# Minibinder variants against a Sphingobacteriaceae antitoxin protein

The starting design is a 63-residue helical minibinder that rests mainly by its second helix on the target, an antitoxin Xre/MbcA/ParS-like toxin-binding domain-containing protein from Sphingobacteriaceae. All structures and outcomes are computed: a prediction, not an assay, decides how each design fares.

Target sequence: MKYYETEDTAPQQQSIVAEMLAPYHSYFKSPVNKLSVIKGGLSSKSLSDLLEISGSTRFDLAKNLDLTEPTLRKHLSAPKELSTSLSEHVLFLLELYDKGLDTFGSIQEFKKWLPEYNIGIGAKPNDLLDSITGINIVMNELHRIDHGILA

Starting design: SREELKLIVIAAFKEFIKRTLEDLEKKLREAGVTSEEKIIIILMLVKLALKAGFRKFIRANFN

Modelled complex:
Amino acid sequence: MKYYETEDTAPQQQSIVAEMLAPYHSYFKSPVNKLSVIKGGLSSKSLSDLLEISGSTRFDLAKNLDLTEPTLRKHLSAPKELSTSLSEHVLFLLELYDKGLDTFGSIQEFKKWLPEYNIGIGAKPNDLLDSITGINIVMNELHRIDHGILA
Amino acid sequence: SREELKLIVIAAFKEFIKRTLEDLEKKLREAGVTSEEKIIIILMLVKLALKAGFRKFIRANFN
């Protein structure tokens, strides 16, 4: 028995994040579907979703996406499809947060891990999010953690 | 060794989770749940709950 924290607080937060990620899940499972949606362009809602899930400031997210903060803000305030390159970057980050949630069981624990130096990567994972290659390096480390912590 | 046993137990839990989620998806569809997003959310949340219990077990018994 024990429970000094309410279950409603912790499960509701993971449930909200799971609900926000669910529309993207078919793209995570299929490289062909991922490529198709990237070429067609993600909606600007995907940026709003990423900003909320990550908890990043607009300045930090814009820097990772190679945008100015005013350009990011314009995407957030005006509904239109993102460019192919921006769509790709946003989708890979969404997939990274999905895997982070799965690996750590908590989006908060994943967010605590991102700024910490990681020996397996040789860097802070947060410093690698500004390129697809960097995101894949972090993704591979999450796969190793998933096998190794659970192994 | 203890590390080998830990790996065997983890592999068994991973297989258990996979099969449980596959069966749950089948049962949800048989029960008439048609929303793909609703199915995905239910499976994600059940997976997170199962993994949380499993992590607790591994940490308590294998450090």

Along binder helix 2, Glu37, Ile40, Ile41, Met44 and Leu45 cover the target stretch from Ser15 to His25. Binder Leu48 lies against target Leu101 and Gly105. Binder Lys47 and Lys51 form salt bridges with target Asp102, and Lys51 also pairs with target Asp146. Binder Arg55 hydrogen-bonds to the backbone of target Thr103, while binder Phe54 and, from helix 1, Lys14 touch target Leu150. All substitutions below are in the binder.

1. The substitution p.Ile40Tyr replaces a helix 2 residue that touches target Ala22 and His25. Following this change, the complex is predicted to be more stable, and this becomes the working design. Tyr40 keeps both contacts, reaches target Ala18 and Leu21, and hydrogen-bonds to target Asp98. The broader ring and its hydroxyl probably account for the gain.

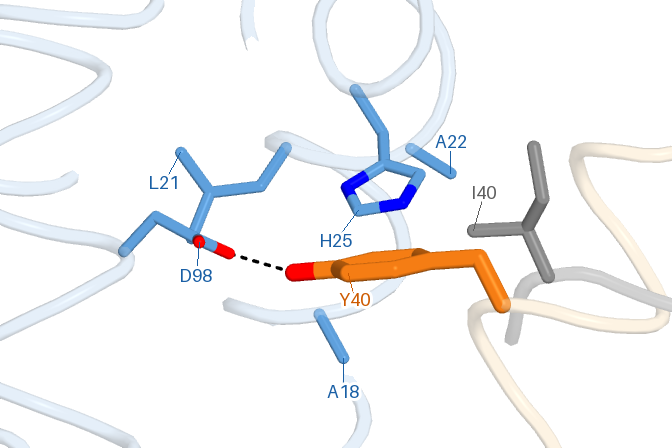
Close-up of p.Ile40Tyr, with the old side chain gray, the new one orange, and target Ala18, Leu21, Ala22, His25 and Asp98 blue. Each close-up shows one of several predicted models, with close polar atoms joined by dashes; the text follows the consensus of the predictions, so the two can differ.

2. This design combines p.Ser35Asp, p.Tyr40Arg and p.Met44Asn. Loop residue Ser35 has no lasting target contact, Tyr40 sits as just described, and Met44 now touches target Leu101 and Asp102. Due to these substitutions, the modelled interaction is severely undermined. The binder cannot be placed reliably, perhaps because polar side chains replace two that supply nonpolar packing.

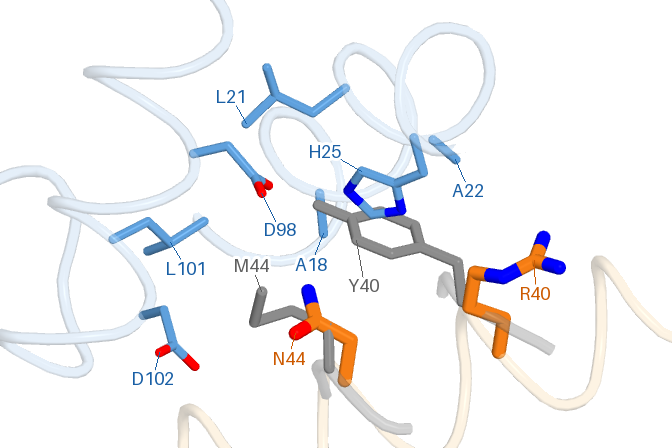
The substitutions p.Tyr40Arg and p.Met44Asn beside target Ala22, His25, Asp98, Leu101 and Asp102.

3. Here p.Lys47His, p.Lys51Asn and p.Arg55Thr alter helix 2. Between them the lysines pair with target Asp102 and Asp146, while Arg55 touches target Ala151 in the working design. Incorporating all three is expected to reduce affinity sharply. No dependable binding geometry emerges, and the loss of positive charge opposite the aspartates is a likely cause.

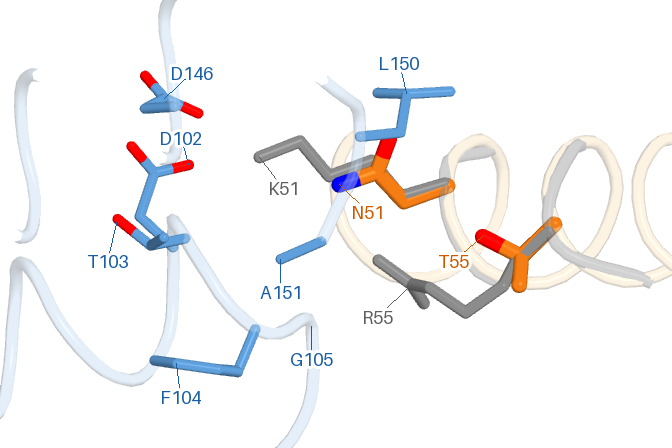
The substitutions p.Arg55Thr and p.Lys51Asn, overlaid on the working design's pose, with target Asp102, Thr103, Asp146 and Ala151.

4. The substitutions are p.Tyr40Trp, p.Ile41Lys and p.Arg59Asn. Tyr40 occupies the patch around target Ala22, Ile41 touches target Glu19 and Ala22, and Arg59 has no regular partner. This variant is predicted to bind much worse. Its contacts are uncertain, but the larger ring may not fit, or lysine may be costly to bury even near a glutamate.

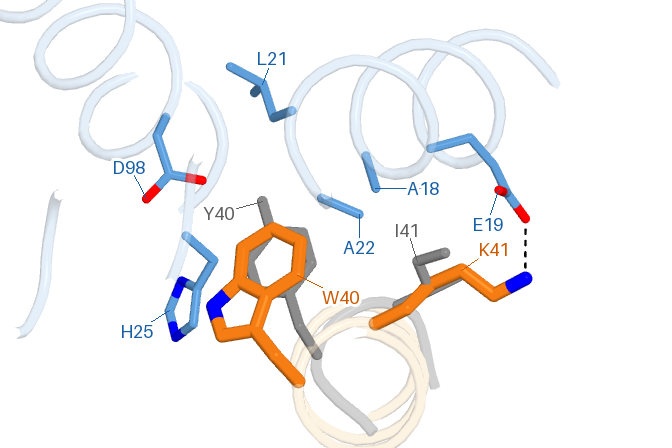
View of p.Tyr40Trp and p.Ile41Lys with target Glu19, Ala22, His25 and Asp98.

5. This design pairs p.Lys14His with p.Tyr40Ile. Lys14 hydrogen-bonds to the backbone of target Asp146 and His147, and Tyr40 to target Asp98. The model suggests that the pair leaves affinity higher than before, making this the working design. His14 keeps the bond to target Asp146 and lies against that residue and His147, while Ile40 regains its original contacts. Only His14 now differs from the start, so the gain over the start belongs to it, probably because its ring offers both packing and a hydrogen bond.

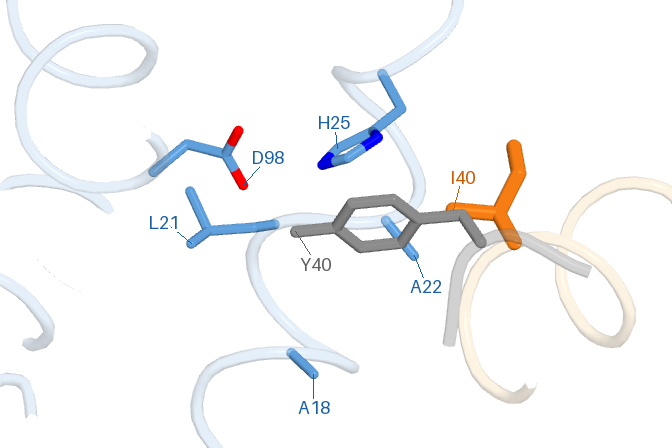
View of p.Tyr40Ile with target Ala18, Leu21, Ala22, His25 and Asp98.

6. In helix 1, p.Val9Thr and p.Arg19Asn replace residues without persistent target contacts. Following these substitutions, the modelled complex is about equally stable, and the working design stays. Neither new residue engages the target, which probably explains the tolerance.

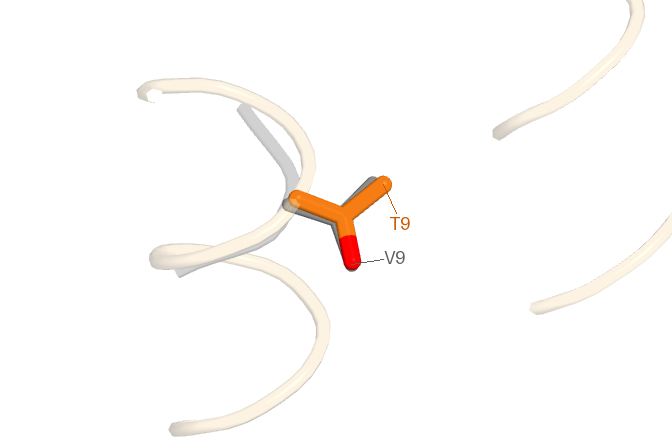
Close-up of p.Val9Thr, with no target residue near enough to draw.

7. The single substitution p.Ile41Val shortens a side chain resting on target Glu19 and Ala22. The predicted interaction is essentially undisturbed, and the change is not kept. Val41 touches only target Glu19, so its reach to Ala22 appears dispensable.

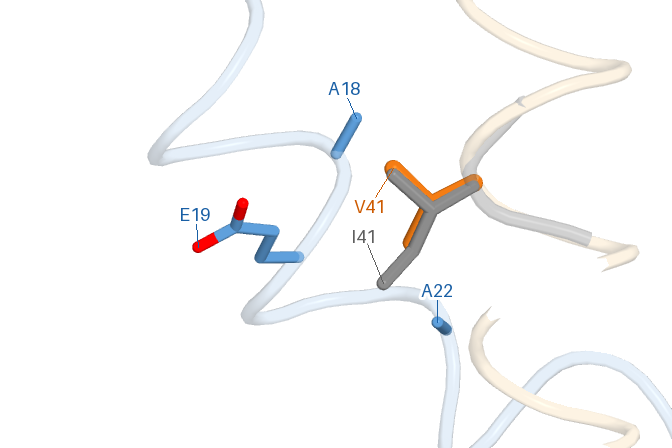
Close-up of p.Ile41Val with target Ala18, Glu19 and Ala22.

8. Here p.His14Asn replaces the ring against target Asp146 and His147, and p.Ile41Asn the side chain against target Glu19 and Ala22. Incorporating both is predicted to reduce affinity greatly. The binder finds no convincing position. Small, polar asparagine may pack poorly at either site, but the two effects cannot be separated.

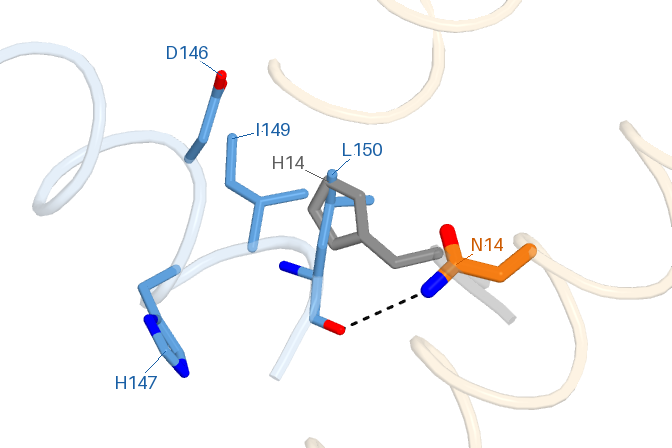
View of p.His14Asn with target Asp146, His147, Ile149 and Leu150.

9. This design carries p.Ile10Val, p.Leu45Phe and p.Leu48Val. Ile10, in helix 1, touches target His147, Gly148 and Ile149; Leu45 meets target Ser15, and Leu48 target Leu101. The variant is expected to bind far worse. Its placement is unresolved, though the valines may leave gaps while phenylalanine crowds the target helix.

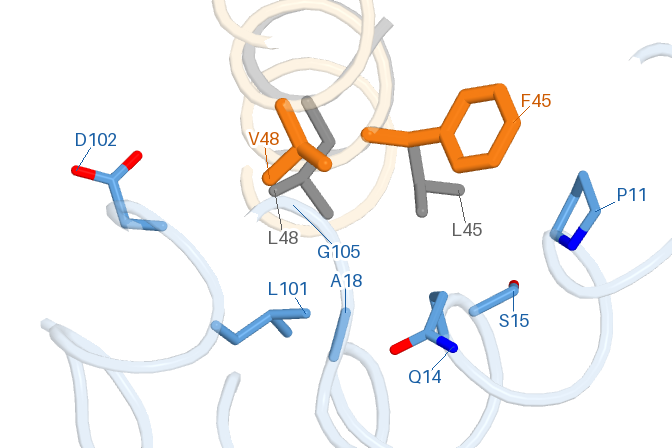
The substitutions p.Leu48Val and p.Leu45Phe beside target Gln14, Ser15, Leu101 and Gly105.

10. The substitutions p.Ile10Met, p.Ile41Val and p.Arg55Ile come together. Ile10 spans target residues 147 to 149, Ile41 meets target Glu19 and Ala22, and Arg55 bonds to the backbone of target Thr103. The model puts affinity lower than before. Met10 touches only target Gly148, Val41 only target Glu19, and Ile55 trades the hydrogen bond for contact with target Phe104. Since p.Ile41Val alone is neutral, the cost probably lies at position 10, position 55 or both.

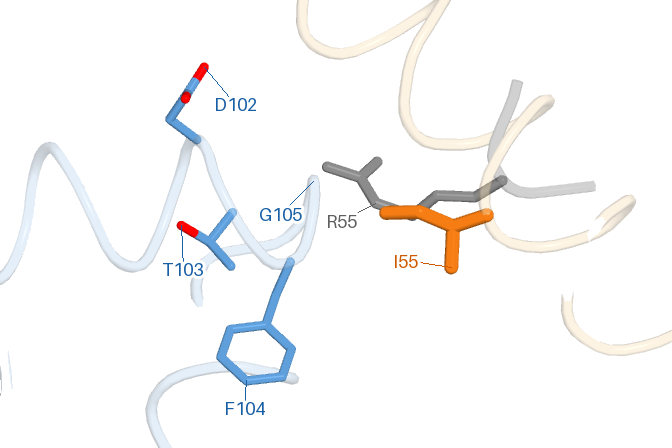
Close-up of p.Arg55Ile with target Asp102, Thr103, Phe104 and Gly105.

11. With p.Leu48Ile, the residue against target Leu101 changes shape but not size. Following this substitution, the complex is predicted to be less stable. Ile48 touches target Leu101 and Gly105, binder Leu45 gains target Ala18, and binder Lys51 comes near the like-charged target Lys99. Branching closer to the backbone may shift the fit, but the contacts do not clearly explain the loss.

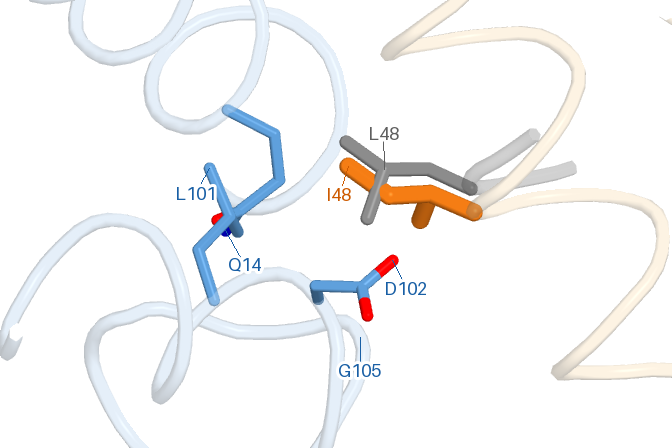
View of p.Leu48Ile with target Gln14, Leu101, Asp102 and Gly105.

12. This design combines p.Arg19Asn, p.Glu37Asn and p.Ile41Val. Arg19 has no target partner, Glu37 touches target Pro23, and Ile41 target Glu19 and Ala22. Due to these changes, the computed interaction is reinforced, and all three enter the working design. Asn19 stays free, Asn37 meets target Ala22 and Pro23, Val41 meets target Ala18 and Glu19, and binder Met44 gains target Leu21. Shorter side chains and one less negative charge near target Glu19 may let the helix settle closer. Designs 6 and 7 hint that Asn37 matters, but it is not tested alone.

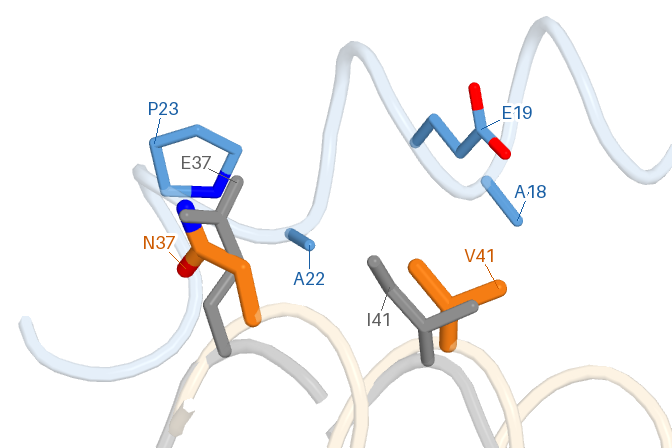
The substitutions p.Ile41Val and p.Glu37Asn beside target Ala18, Glu19, Ala22 and Pro23.

13. Here p.Leu45Tyr replaces the residue on target Ser15, and p.Lys47Arg a salt-bridge partner of target Asp102. Incorporating the pair is expected to cut affinity steeply. Arg47 keeps the bridge, but Tyr45 makes no lasting contact, and binder Val41 and Met44 lose target Ala18 and Leu21 respectively. The bulky tyrosine plausibly lifts this stretch of helix, although arginine may contribute.

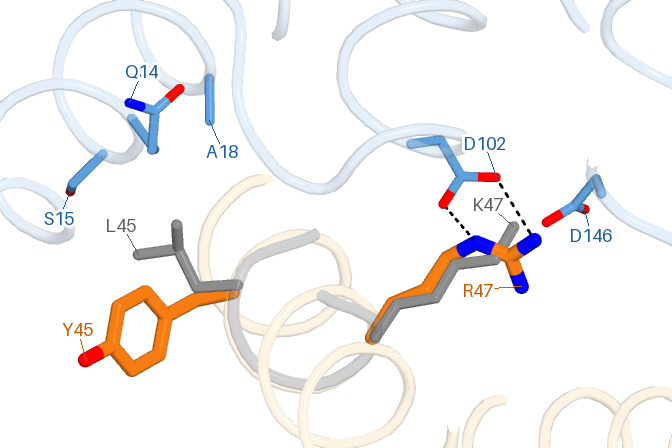
View of p.Leu45Tyr and p.Lys47Arg with target Ser15, Ala18, Asp102 and Asp146.

14. The substitutions p.His14Tyr and p.Leu48Arg replace the ring against target Asp146 and His147 and the leucine against target Leu101. This variant is predicted to bind much more weakly. Tyr14 touches target His147 but lacks the backbone hydrogen bond, and Arg48 meets only target Gly105. New polar links, from binder Lys6 to target Ala151 and binder Arg55 to target Asp146, apparently cannot offset the lost bond and hydrophobic packing.

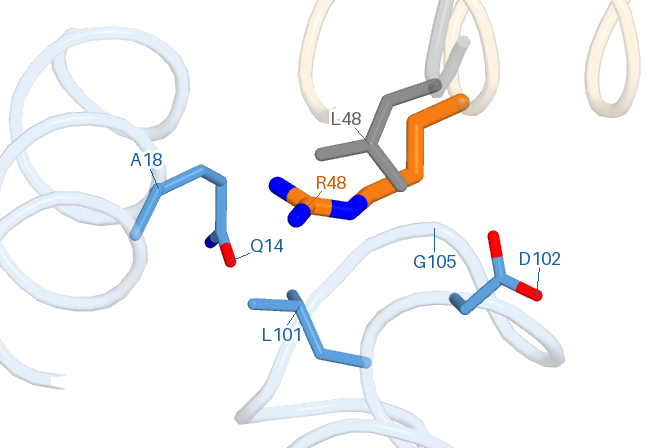
Close-up of p.Leu48Arg with target Gln14, Ala18, Leu101, Asp102 and Gly105.

15. This design carries p.His14Lys, p.Asn37Glu and p.Leu48Phe. His14 bonds to target Asp146, Asn37 touches target Ala22 and Pro23, and Leu48 target Leu101. The model suggests that affinity ends up far lower, with no trustworthy arrangement of the complex. Two substitutions restore starting residues, probably surrendering earlier gains, and phenylalanine may be too large for position 48.

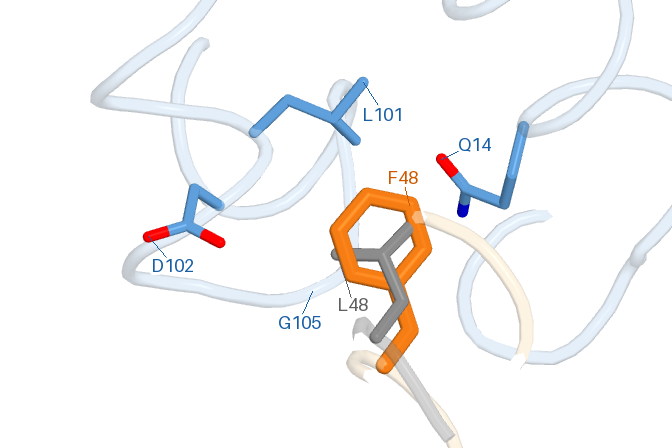
View of p.Leu48Phe with target Gln14, Leu101, Asp102 and Gly105.

16. Here p.Met44Asn replaces a residue spanning target Ala18, Leu21 and His25, and p.Lys47Met a lysine paired with target Asp102. Following both changes, the predicted complex is far less stable. No reliable contacts can be assigned, plausibly because central nonpolar packing and a salt bridge disappear together.

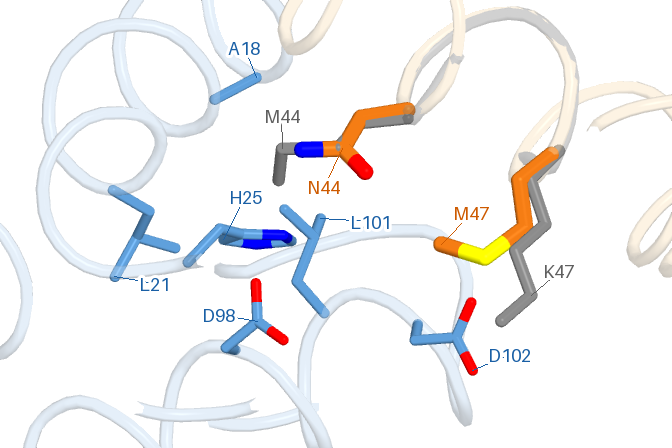
The substitutions p.Met44Asn and p.Lys47Met, overlaid on the working design's pose, with target Ala18, Leu21, His25 and Asp102.

The best overall is design 12, which is predicted to bind far better than the start. It carries p.Lys14His, p.Arg19Asn, p.Glu37Asn and p.Ile41Val.

Final design: SREELKLIVIAAFHEFIKNTLEDLEKKLREAGVTSENKIIVILMLVKLALKAGFRKFIRANFN

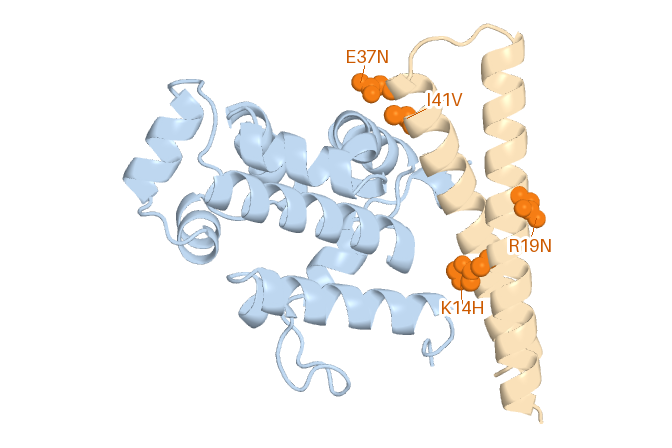
The whole final complex, with the target pale blue, the binder pale orange and side chains that differ from the start as orange spheres.

Against this target, the predictions favor a helix with a close-fitting nonpolar face followed by positive charge. Opposite target Ser15 to His25, that means binder Ile or Tyr at 40, Val or Ile at 41, Met44 and Leu45, with Asn37 at the edge. Binder Leu48 suits target Leu101, where even isoleucine fares worse. Binder Lys47 and Lys51 serve the acidic patch of target Asp102 and Asp146, with Arg55 bonding to the target backbone nearby. On helix 1, the predictions favor His14 against target Asp146 and His147, with Ile10 alongside, while positions 9 and 19 appear tolerant.

They disfavor aromatic residues at binder positions 45 and 48, polar residues at 41 and 44, arginine at 40 or 48, and removal of the two salt-bridging lysines. These cautions come from combined substitutions, so each individual contribution remains an inference.